# Mutations in a minibinder against a RecO repair protein

A loop phenylalanine, flanked by glycine and leucine, marks the site that an 81-residue minibinder covers on the repair protein RecO from the Parcubacteria group. All structures and mutation effects here are inferred from structure prediction, not measured.

Target sequence: MSFTNAFVLSYKNINEFDRRYSLLTRDFGKIEAVVKSILKSNSKLAGHLEPPSLCWVELIERGNSFQLTQALEQKNFSKLKKNQGALSLVLKLSDFINGFVGKDTDDEFFSIWDSFLDYLESHLIPGEILDFEFLEVQTELRFLKQLGFLPEVSDRDLDARFFDEYKIILGGNILAKSVFSEEIKKIALRFKDQAASYMA

Starting binder: SLKKILIDFVKKAPKIKEKNPKKKRIKFKKIEGDNDISATAFLKGDTYKALGYAVSKDGKILSAPAELKDGKITAKIKAEF

This is the structural model for those sequences.
Amino acid sequence: MSFTNAFVLSYKNINEFDRRYSLLTRDFGKIEAVVKSILKSNSKLAGHLEPPSLCWVELIERGNSFQLTQALEQKNFSKLKKNQGALSLVLKLSDFINGFVGKDTDDEFFSIWDSFLDYLESHLIPGEILDFEFLEVQTELRFLKQLGFLPEVSDRDLDARFFDEYKIILGGNILAKSVFSEEIKKIALRFKDQAASYMA
Amino acid sequence: SLKKILIDFVKKAPKIKEKNPKKKRIKFKKIEGDNDISATAFLKGDTYKALGYAVSKDGKILSAPAELKDGKITAKIKAEF
């Protein structure tokens, strides 16, 4: 029996009663966990596990997967769920994570996702304009960097302005307003396409 | 060159993986002349796949995929940015 904090990324119904959830966990990386009988009755677990959400979860190992037996809601991201554009972004990025991230013990993947969701939730306020395209690119690049699919650059001087932007994008801060060139966006797409080809 | 360094790296990947069996990804970086060189490798099925990068001081980026399967190595320069 194991416990961890977990972000719910997605789920699939696997039969009339059960669901398989995709979870980004602090301690076990990205895993799949089955919740038995969640569809059979009025289960409070289904509400707590509605993506996106952060839960403290109880897990039992079952061969290649986990069984999830309890969940305590930690964050429900209610503003995000009510904003169709933001929710669409989060679900798109959840699919990206499902395609690239595996059972790693590195909690940096969890930290990237936590920071992104917290930022998005706290900045969905009237009058504030968010560049969802840029947030998507920045978040994807941070995951790709952690996966080892981006070039590593040293602290030595480089003669290209692109690397000033590259270092800023991959730094610790999420940027509220995009001032970055279209060149960085185009190159980020090339990195993503190359990573996808490499994974295939 | 990036290609030669990447080939050397991917040749060593099975031994590195054997010494570090829990690591899914094996990483490498090196400065060679005016270039920052980095690469990542992992095992998919029976093939070690690797992706290498060279970043020159003037900001040019080269990438190269490489594979090791059945004792045979392939590597190609794939992209310039």
């Amino acid at each position: 029996m194991s416990f961890t904090n977990a972000f719910v990324l997605s789920y699939k119904n696997i039969n009339e009663f059960d669901r398989r959830y995709s979870l980004l966990t602090r301690d076990f990386g990205k895993i799949e966990a089955v919740v038995k009988s969640i569809l059979k009755s009025n289960s409070k677990l289904a509400g707590h596990l509605e993506p996106p959400s952060l839960c403290w979860v109880e897990l039992i190992e079952r061969g290649n997967s986990f069984q999830l037996t309890q969940a305590l809601e930690q964050k429900n991201f209610s503003k995000l769920k009510k904003n169709q554009g933001a929710l669409s972004l989060v679900l798109k990025l959840s699919d990206f994570i499902n395609g690239f991230v595996g059972k790693d013990t590195d909690d940096e993947f969890f930290s990237i996702w936590d920071s992104f969701l917290d930022y998005l939730e706290s900045h969905l306020i009237p009058g504030e304009i968010l560049d969802f395209e840029f947030l998507e690119v920045q978040t994807e690049l941070r995951f790709l960097k952690q996966l080892g699919f981006l070039p590593e650059v040293s602290d030595r001087d480089l003669d290209a302005r692109f690397f000033d932007e590259y270092k800023i994008i991959l730094g610790g801060n999420i940027l509220a307003k995009s001032v970055f060139s279209e060149e960085i966006k185009k190159i980020a797409l090339r990195f993503k396409d190359q990573a996808a080809s490499y994974m295939a | 060159s990036l290609k030669k360094i990447l080939i050397d790296f991917v040749k060593k990947a099975p031994k590195i993986k054997e010494k570090n069996p829990k690591k899914k990804r094996i990483k490498f970086k090196k400065i060679e002349g005016d270039n920052d060189i980095s690469a990542t490798a992992f095992l998919k099925g029976d093939t070690y796949k690797a992706l290498g990068y060279a970043v020159s001081k003037d900001g040019k980026i080269l990438s190269a995929p490489a594979e090791l399967k059945d004792g045979k190595i392939t590597a190609k320069i794939k992209a310039e940015f």

That phenylalanine is target Phe149. Below, residues numbered above 100 belong to the target and all others to the binder. Each mutant is built on, and compared with, the best design so far, called the template.

## 1. Ile31Leu and Lys57Val

With Ile31Leu and Lys57Val, predicted affinity falls sharply. In the template, Ile31 only grazes target Ser154, while Lys57, in a loop, rests against Asp159 and pairs with it backbone to backbone. The mutant cannot be placed reliably, and neither mutation can be singled out.

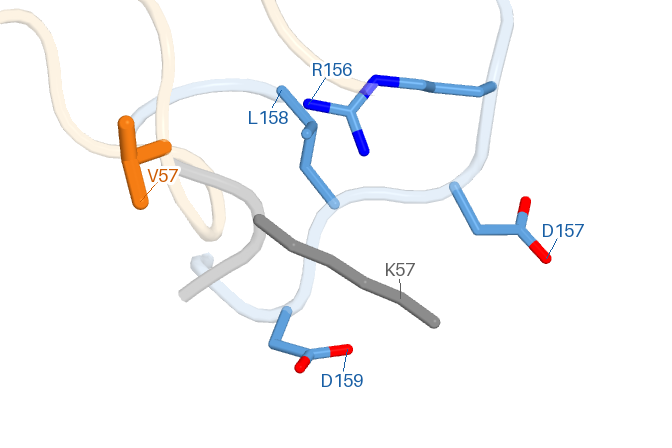
Lys57Val overlaid on the template pose near target Arg156 to Asp159, with the old side chain gray, the new one orange and target residues blue. These views use one predicted model apiece and draw its polar contacts as dashes; the discussion ignores those that don't recur across predictions.

## 2. Thr40Leu

Thr40Leu ranks far lower. Thr40, on strand 2, lies against target Gly148 and hydrogen-bonds to its backbone. Leucine has no hydroxyl and may be too bulky for so close an approach, though the mutant's pose is too uncertain to tell.

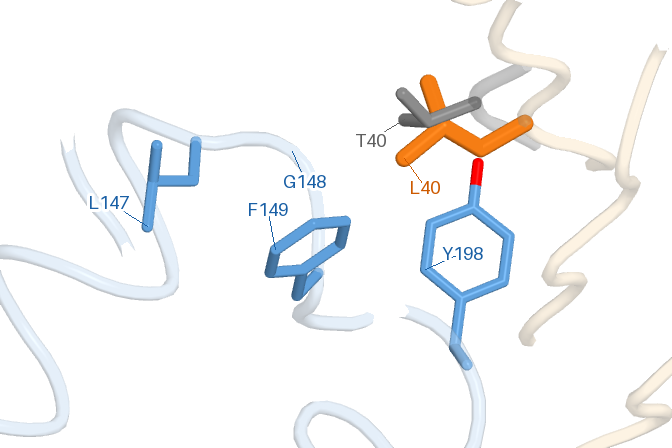
Thr40Leu overlaid on the template pose near target Leu147, Gly148, Phe149 and Tyr198.

## 3. Tyr53Val

Tyr53Val is expected to reduce affinity greatly. From strand 3, the tyrosine covers target Phe149, Leu150, Pro151 and Phe191, and hydrogen-bonds to Gln194 and the Phe149 backbone. Valine is probably too short to fill this hydrophobic patch, and no dependable complex emerges.

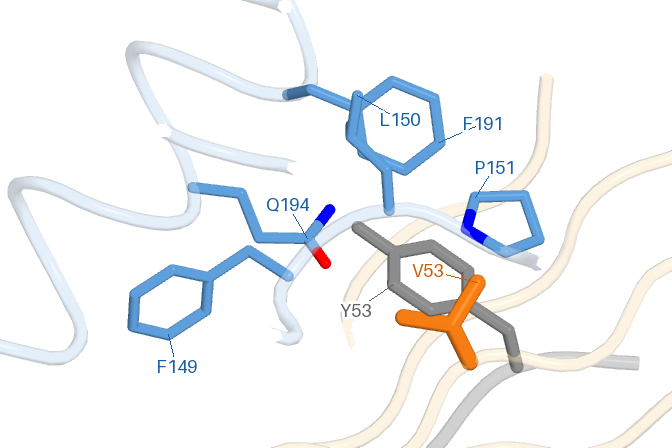
Tyr53Val with target Phe149, Leu150, Pro151, Phe191 and Gln194.

## 4. Ser38Arg

Ser38Arg makes predicted affinity fall steeply. Ser38, on strand 2, touches target Glu152 and hydrogen-bonds to its backbone. Arginine could in principle pair with the glutamate, but the mutant has no well-defined pose, suggesting too little room for a long side chain.

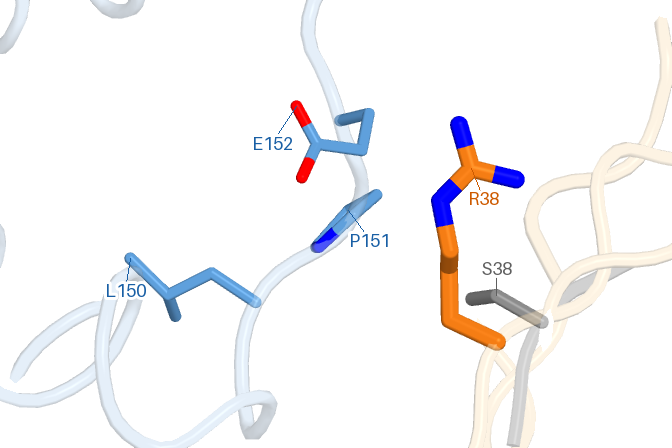
Ser38Arg beside target Leu150, Pro151 and Glu152.

## 5. Ser63Tyr

Ser63Tyr leaves predicted affinity about unchanged, so the template stays. On strand 4, the serine's hydrogen bond to target Gln194 gives way to packing against the same residue, and the backbone bond from binder Glu80 to Arg190 disappears. The new packing may offset these losses.

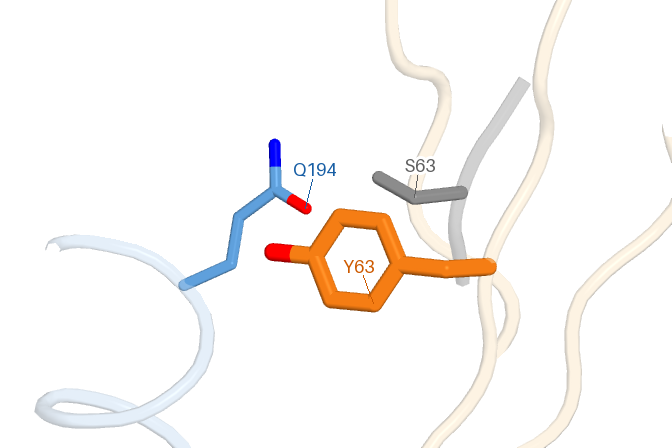
Ser63Tyr next to target Gln194.

## 6. Ile61Met

Ile61Met ranks about level with the template and is not kept. Ile61, on strand 4, leans on target Phe163, whereas methionine reaches Pro151 and Phe191. The flexible chain seems to trade one hydrophobic surface for another of similar value.

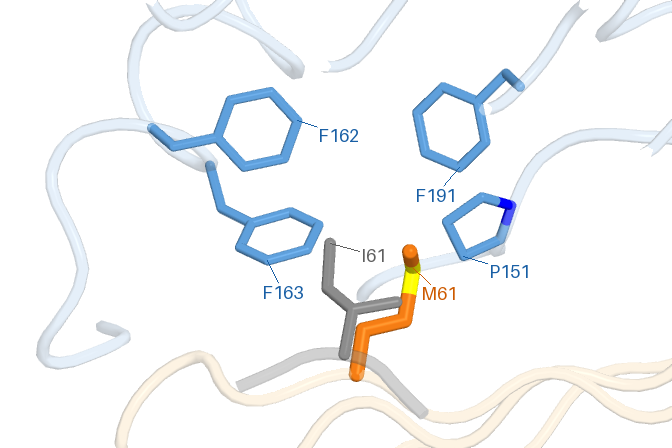
Ile61Met among target Pro151, Phe162, Phe163 and Phe191.

## 7. Asp58Ala and Glu80Tyr

Together, Asp58Ala and Glu80Tyr rank far lower. Loop residue Asp58 only brushes target Asp159 and Ala160, and Glu80, on strand 6, bonds to Arg190 through its own backbone. These light contacts do not explain why the mutant lacks a reliable pose.

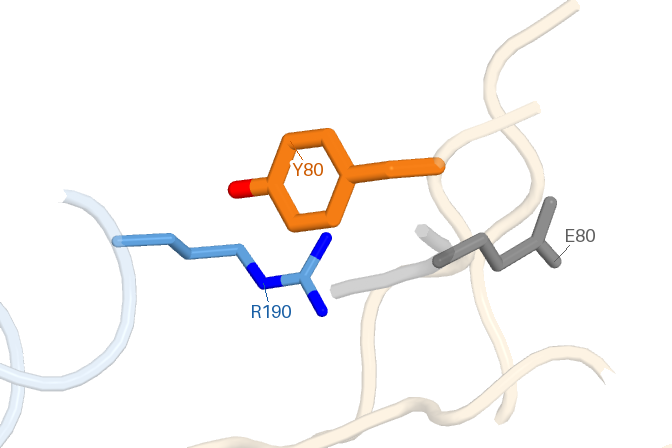
Glu80Tyr beside target Arg190.

## 8. Asp36Gly

Asp36Gly is expected to reduce affinity severely. Asp36, on strand 2, sits against target Val153 and Ser154, hydrogen-bonds to the serine's backbone and side chain, and forms a salt bridge with Arg156. Glycine removes the carboxylate and may also loosen the strand, either of which could explain the mutant's uncertain placement.

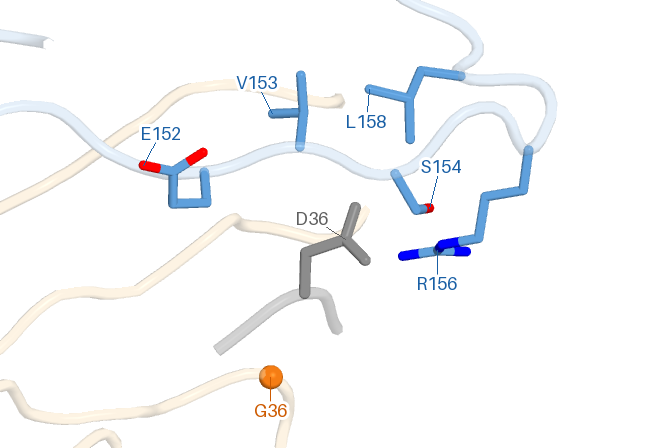
Asp36Gly overlaid on the template pose near target Val153, Ser154 and Arg156.

## 9. Tyr53Trp

With Tyr53Trp, predicted affinity rises, and the mutant becomes the template. Tryptophan still covers target Phe149, Leu150, Pro151 and Phe191, but makes neither of the tyrosine's hydrogen bonds in this model. Broad nonpolar contact therefore appears to matter more here than those bonds.

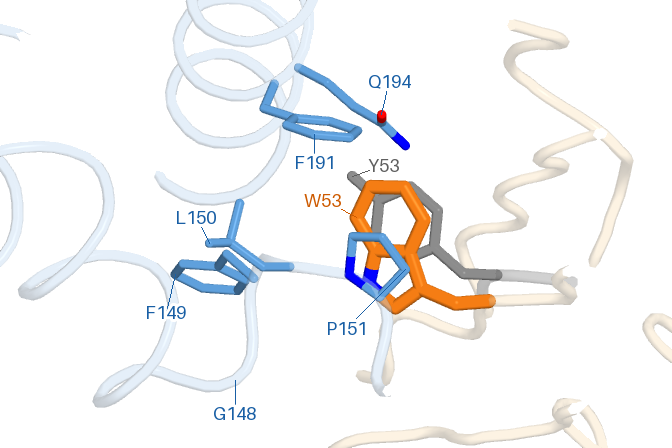
Tyr53Trp with target Phe149, Leu150, Pro151, Phe191 and Gln194.

## 10. Ile61Phe

Ile61Phe ranks lower. The ring keeps the isoleucine's contact with target Phe163 and adds Phe162 and Phe191, so contacts alone do not explain the result. Since methionine is tolerated, a rigid ring may fit this aromatic cluster less comfortably than an aliphatic chain.

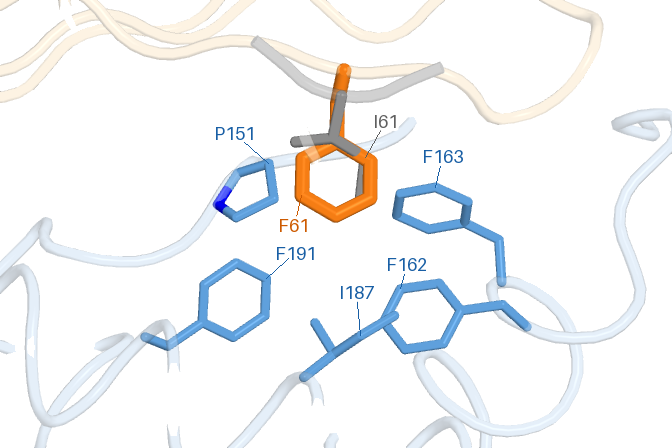
Ile61Phe among target Pro151, Phe162, Phe163, Ile187 and Phe191.

## 11. Asp36Arg and Ala64Met

With Asp36Arg and Ala64Met, predicted affinity falls a long way. Arg36 forms a salt bridge with target Asp157 in place of the aspartate's links to Val153, Ser154 and Arg156. Binder Asp34 and Lys57 lose their backbone bonds to the target, although Thr40 and Trp53 gain contacts with Phe149. Position 64, on strand 4, makes no lasting contact in either form, so the charge reversal is the likelier, but unisolated, cause.

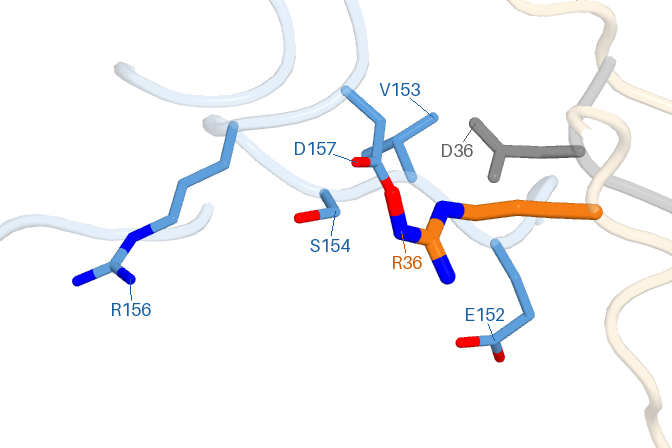
Asp36Arg beside target Val153, Ser154, Arg156 and Asp157.

## 12. Arg25Lys

Arg25Lys is expected to reduce affinity. In the template, this loop arginine forms a salt bridge with target Asp104, touches Leu147 and hydrogen-bonds to its backbone. Lysine retains only the Leu147 packing, while binder Ile61 picks up Phe162. Positive charge alone seems insufficient, perhaps because arginine's broad guanidinium group can serve both partners at once.

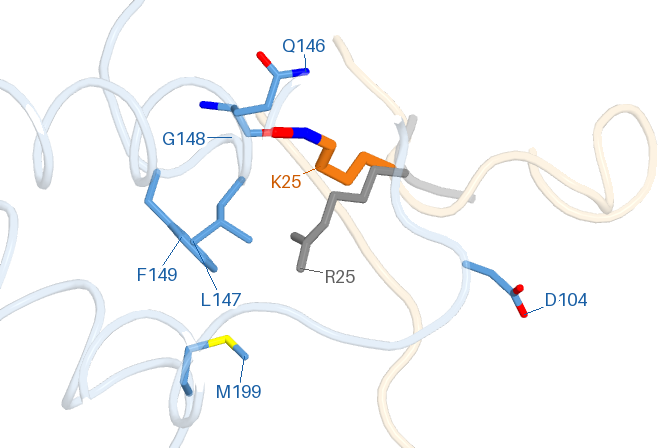
Arg25Lys near target Asp104, Gln146 and Leu147.

## 13. Trp53Ile

Trp53Ile ranks lower. Isoleucine still meets target Phe149, Leu150 and Pro151 but no longer reaches Phe191. Elsewhere, binder Arg25 gains contact with Phe149 but loses its bond to Leu147, Phe42 leaves Phe149, and Pro65 leaves Tyr198. As with valine, the patch seems to need a large ring.

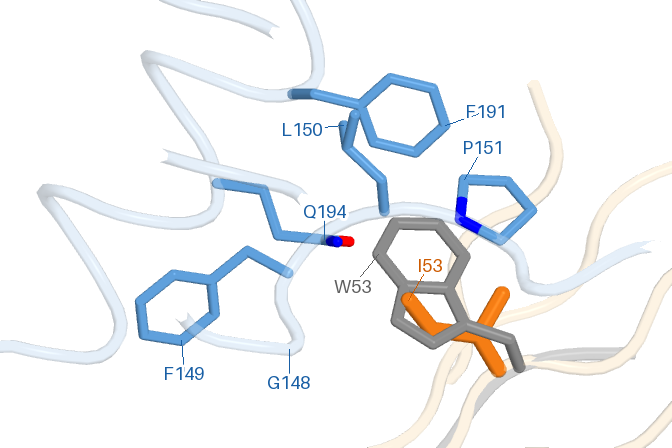
Trp53Ile with target Phe149, Leu150, Pro151 and Phe191.

## 14. Ile31Val

Ile31Val is expected to enhance affinity and is carried forward. Neither side chain at this strand 1 position holds a consistent target contact, and binder Lys29 loses its contact with Glu152. The interface offers no explanation for the gain.

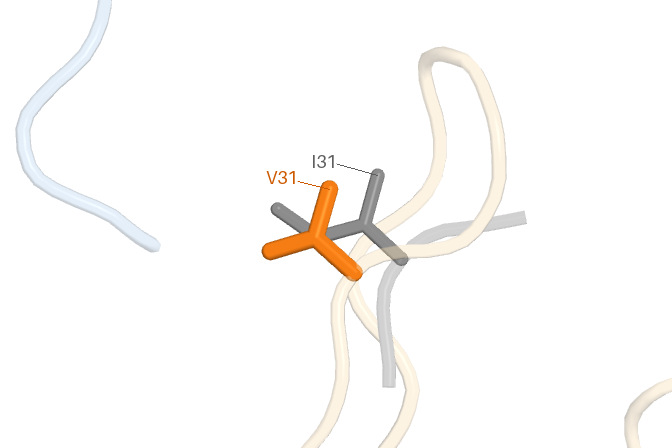
Ile31Val, with no target residue near enough to be drawn.

## 15. Leu51Ile and Ser63Arg

Combining Leu51Ile with Ser63Arg makes predicted affinity fall sharply. On strand 3, Ile51 keeps the leucine's contact with target Phe149 and adds Tyr198. Arg63 preserves the hydrogen bond to Gln194 and also lies against it. However, binder Lys24 loses its hold on Asp104 and Thr105, so the cost may arise away from the mutated positions.

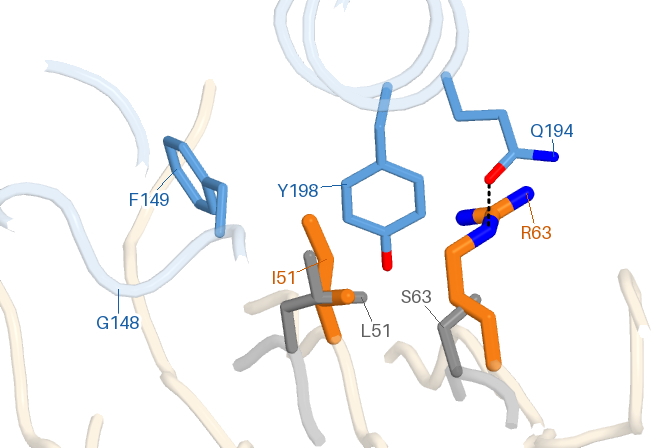
Leu51Ile and Ser63Arg with target Gly148, Phe149, Gln194 and Tyr198.

## 16. Val55Thr

Val55Thr ranks far lower. Val55, on strand 3, nestles among target Pro151, Val153 and Phe163, whereas the mutant has no trustworthy pose. Threonine has nearly the same shape, so the likely penalty is burying a hydroxyl among nonpolar groups.

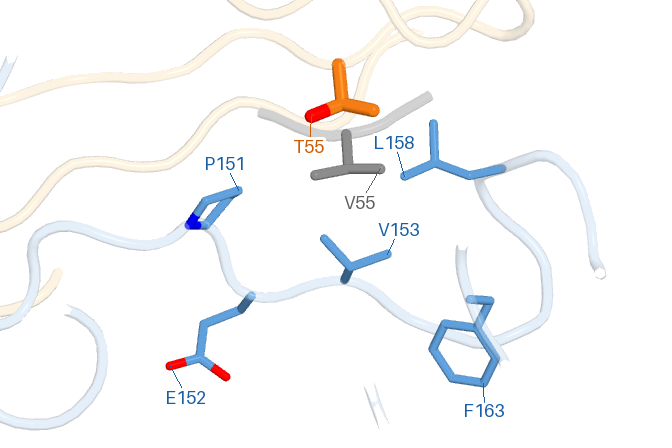
Val55Thr among target Pro151, Val153, Leu158 and Phe163.

## 17. Pro14Ile and Leu51Ile

With Pro14Ile and Leu51Ile, predicted affinity rises, and both are kept. Ile51 again adds target Tyr198 to its Phe149 contact. Binder Lys49 trades packing against Tyr198 for hydrogen bonds to the Tyr198 and Ala200 backbones, and Arg25 settles against Asp104. Meanwhile, Phe42 leaves Tyr198 and Lys44 loses its bond to Met199.

Position 14 has no persistent target contact, but removing a proline may steady helix 1. Neither mutation is tested alone, although the contrast with mutant 15 casts suspicion on Ser63Arg there.

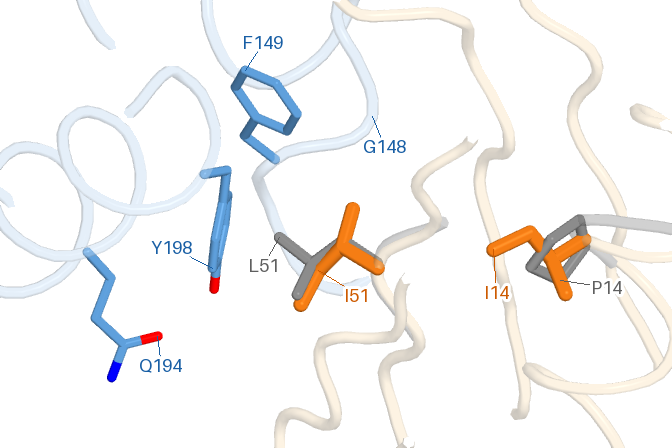
Leu51Ile and Pro14Ile, shown with target Gly148, Phe149, Gln194 and Tyr198.

## The final design

Mutant 17 is the overall best. It carries Pro14Ile, Ile31Val, Leu51Ile and Tyr53Trp, ranks far higher than the starting binder, and has a confidently predicted interface.

Final binder: SLKKILIDFVKKAIKIKEKNPKKKRIKFKKVEGDNDISATAFLKGDTYKAIGWAVSKDGKILSAPAELKDGKITAKIKAEF

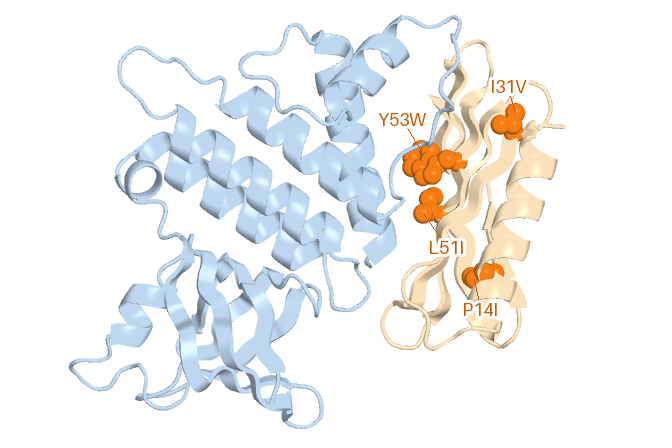
The whole final complex, with the target pale blue, the binder pale orange and side chains that differ from the start as orange spheres.

## What the target wants from a binder

The predictions favor a hydrophobic center over target Phe149, Pro151, Phe163 and Phe191. This means a large aromatic at binder position 53, with tryptophan the best tried, nonpolar valine at 55, and isoleucine or methionine at 61. Ile51 extends this surface to Tyr198, though its benefit appears only alongside Pro14Ile.

Around the center, they favor small hydroxyl side chains at 38 and 40 against the target loop, aspartate at 36 for Ser154 and Arg156, and arginine at 25 for Asp104 and Leu147. Valine is preferred to isoleucine at 31 despite making no steady contact.

The predictions argue against bulky residues at 38 and 40, an aliphatic side chain at 53, a polar one at 55, phenylalanine at 61, lysine at 25, and removing or reversing the charge at 36.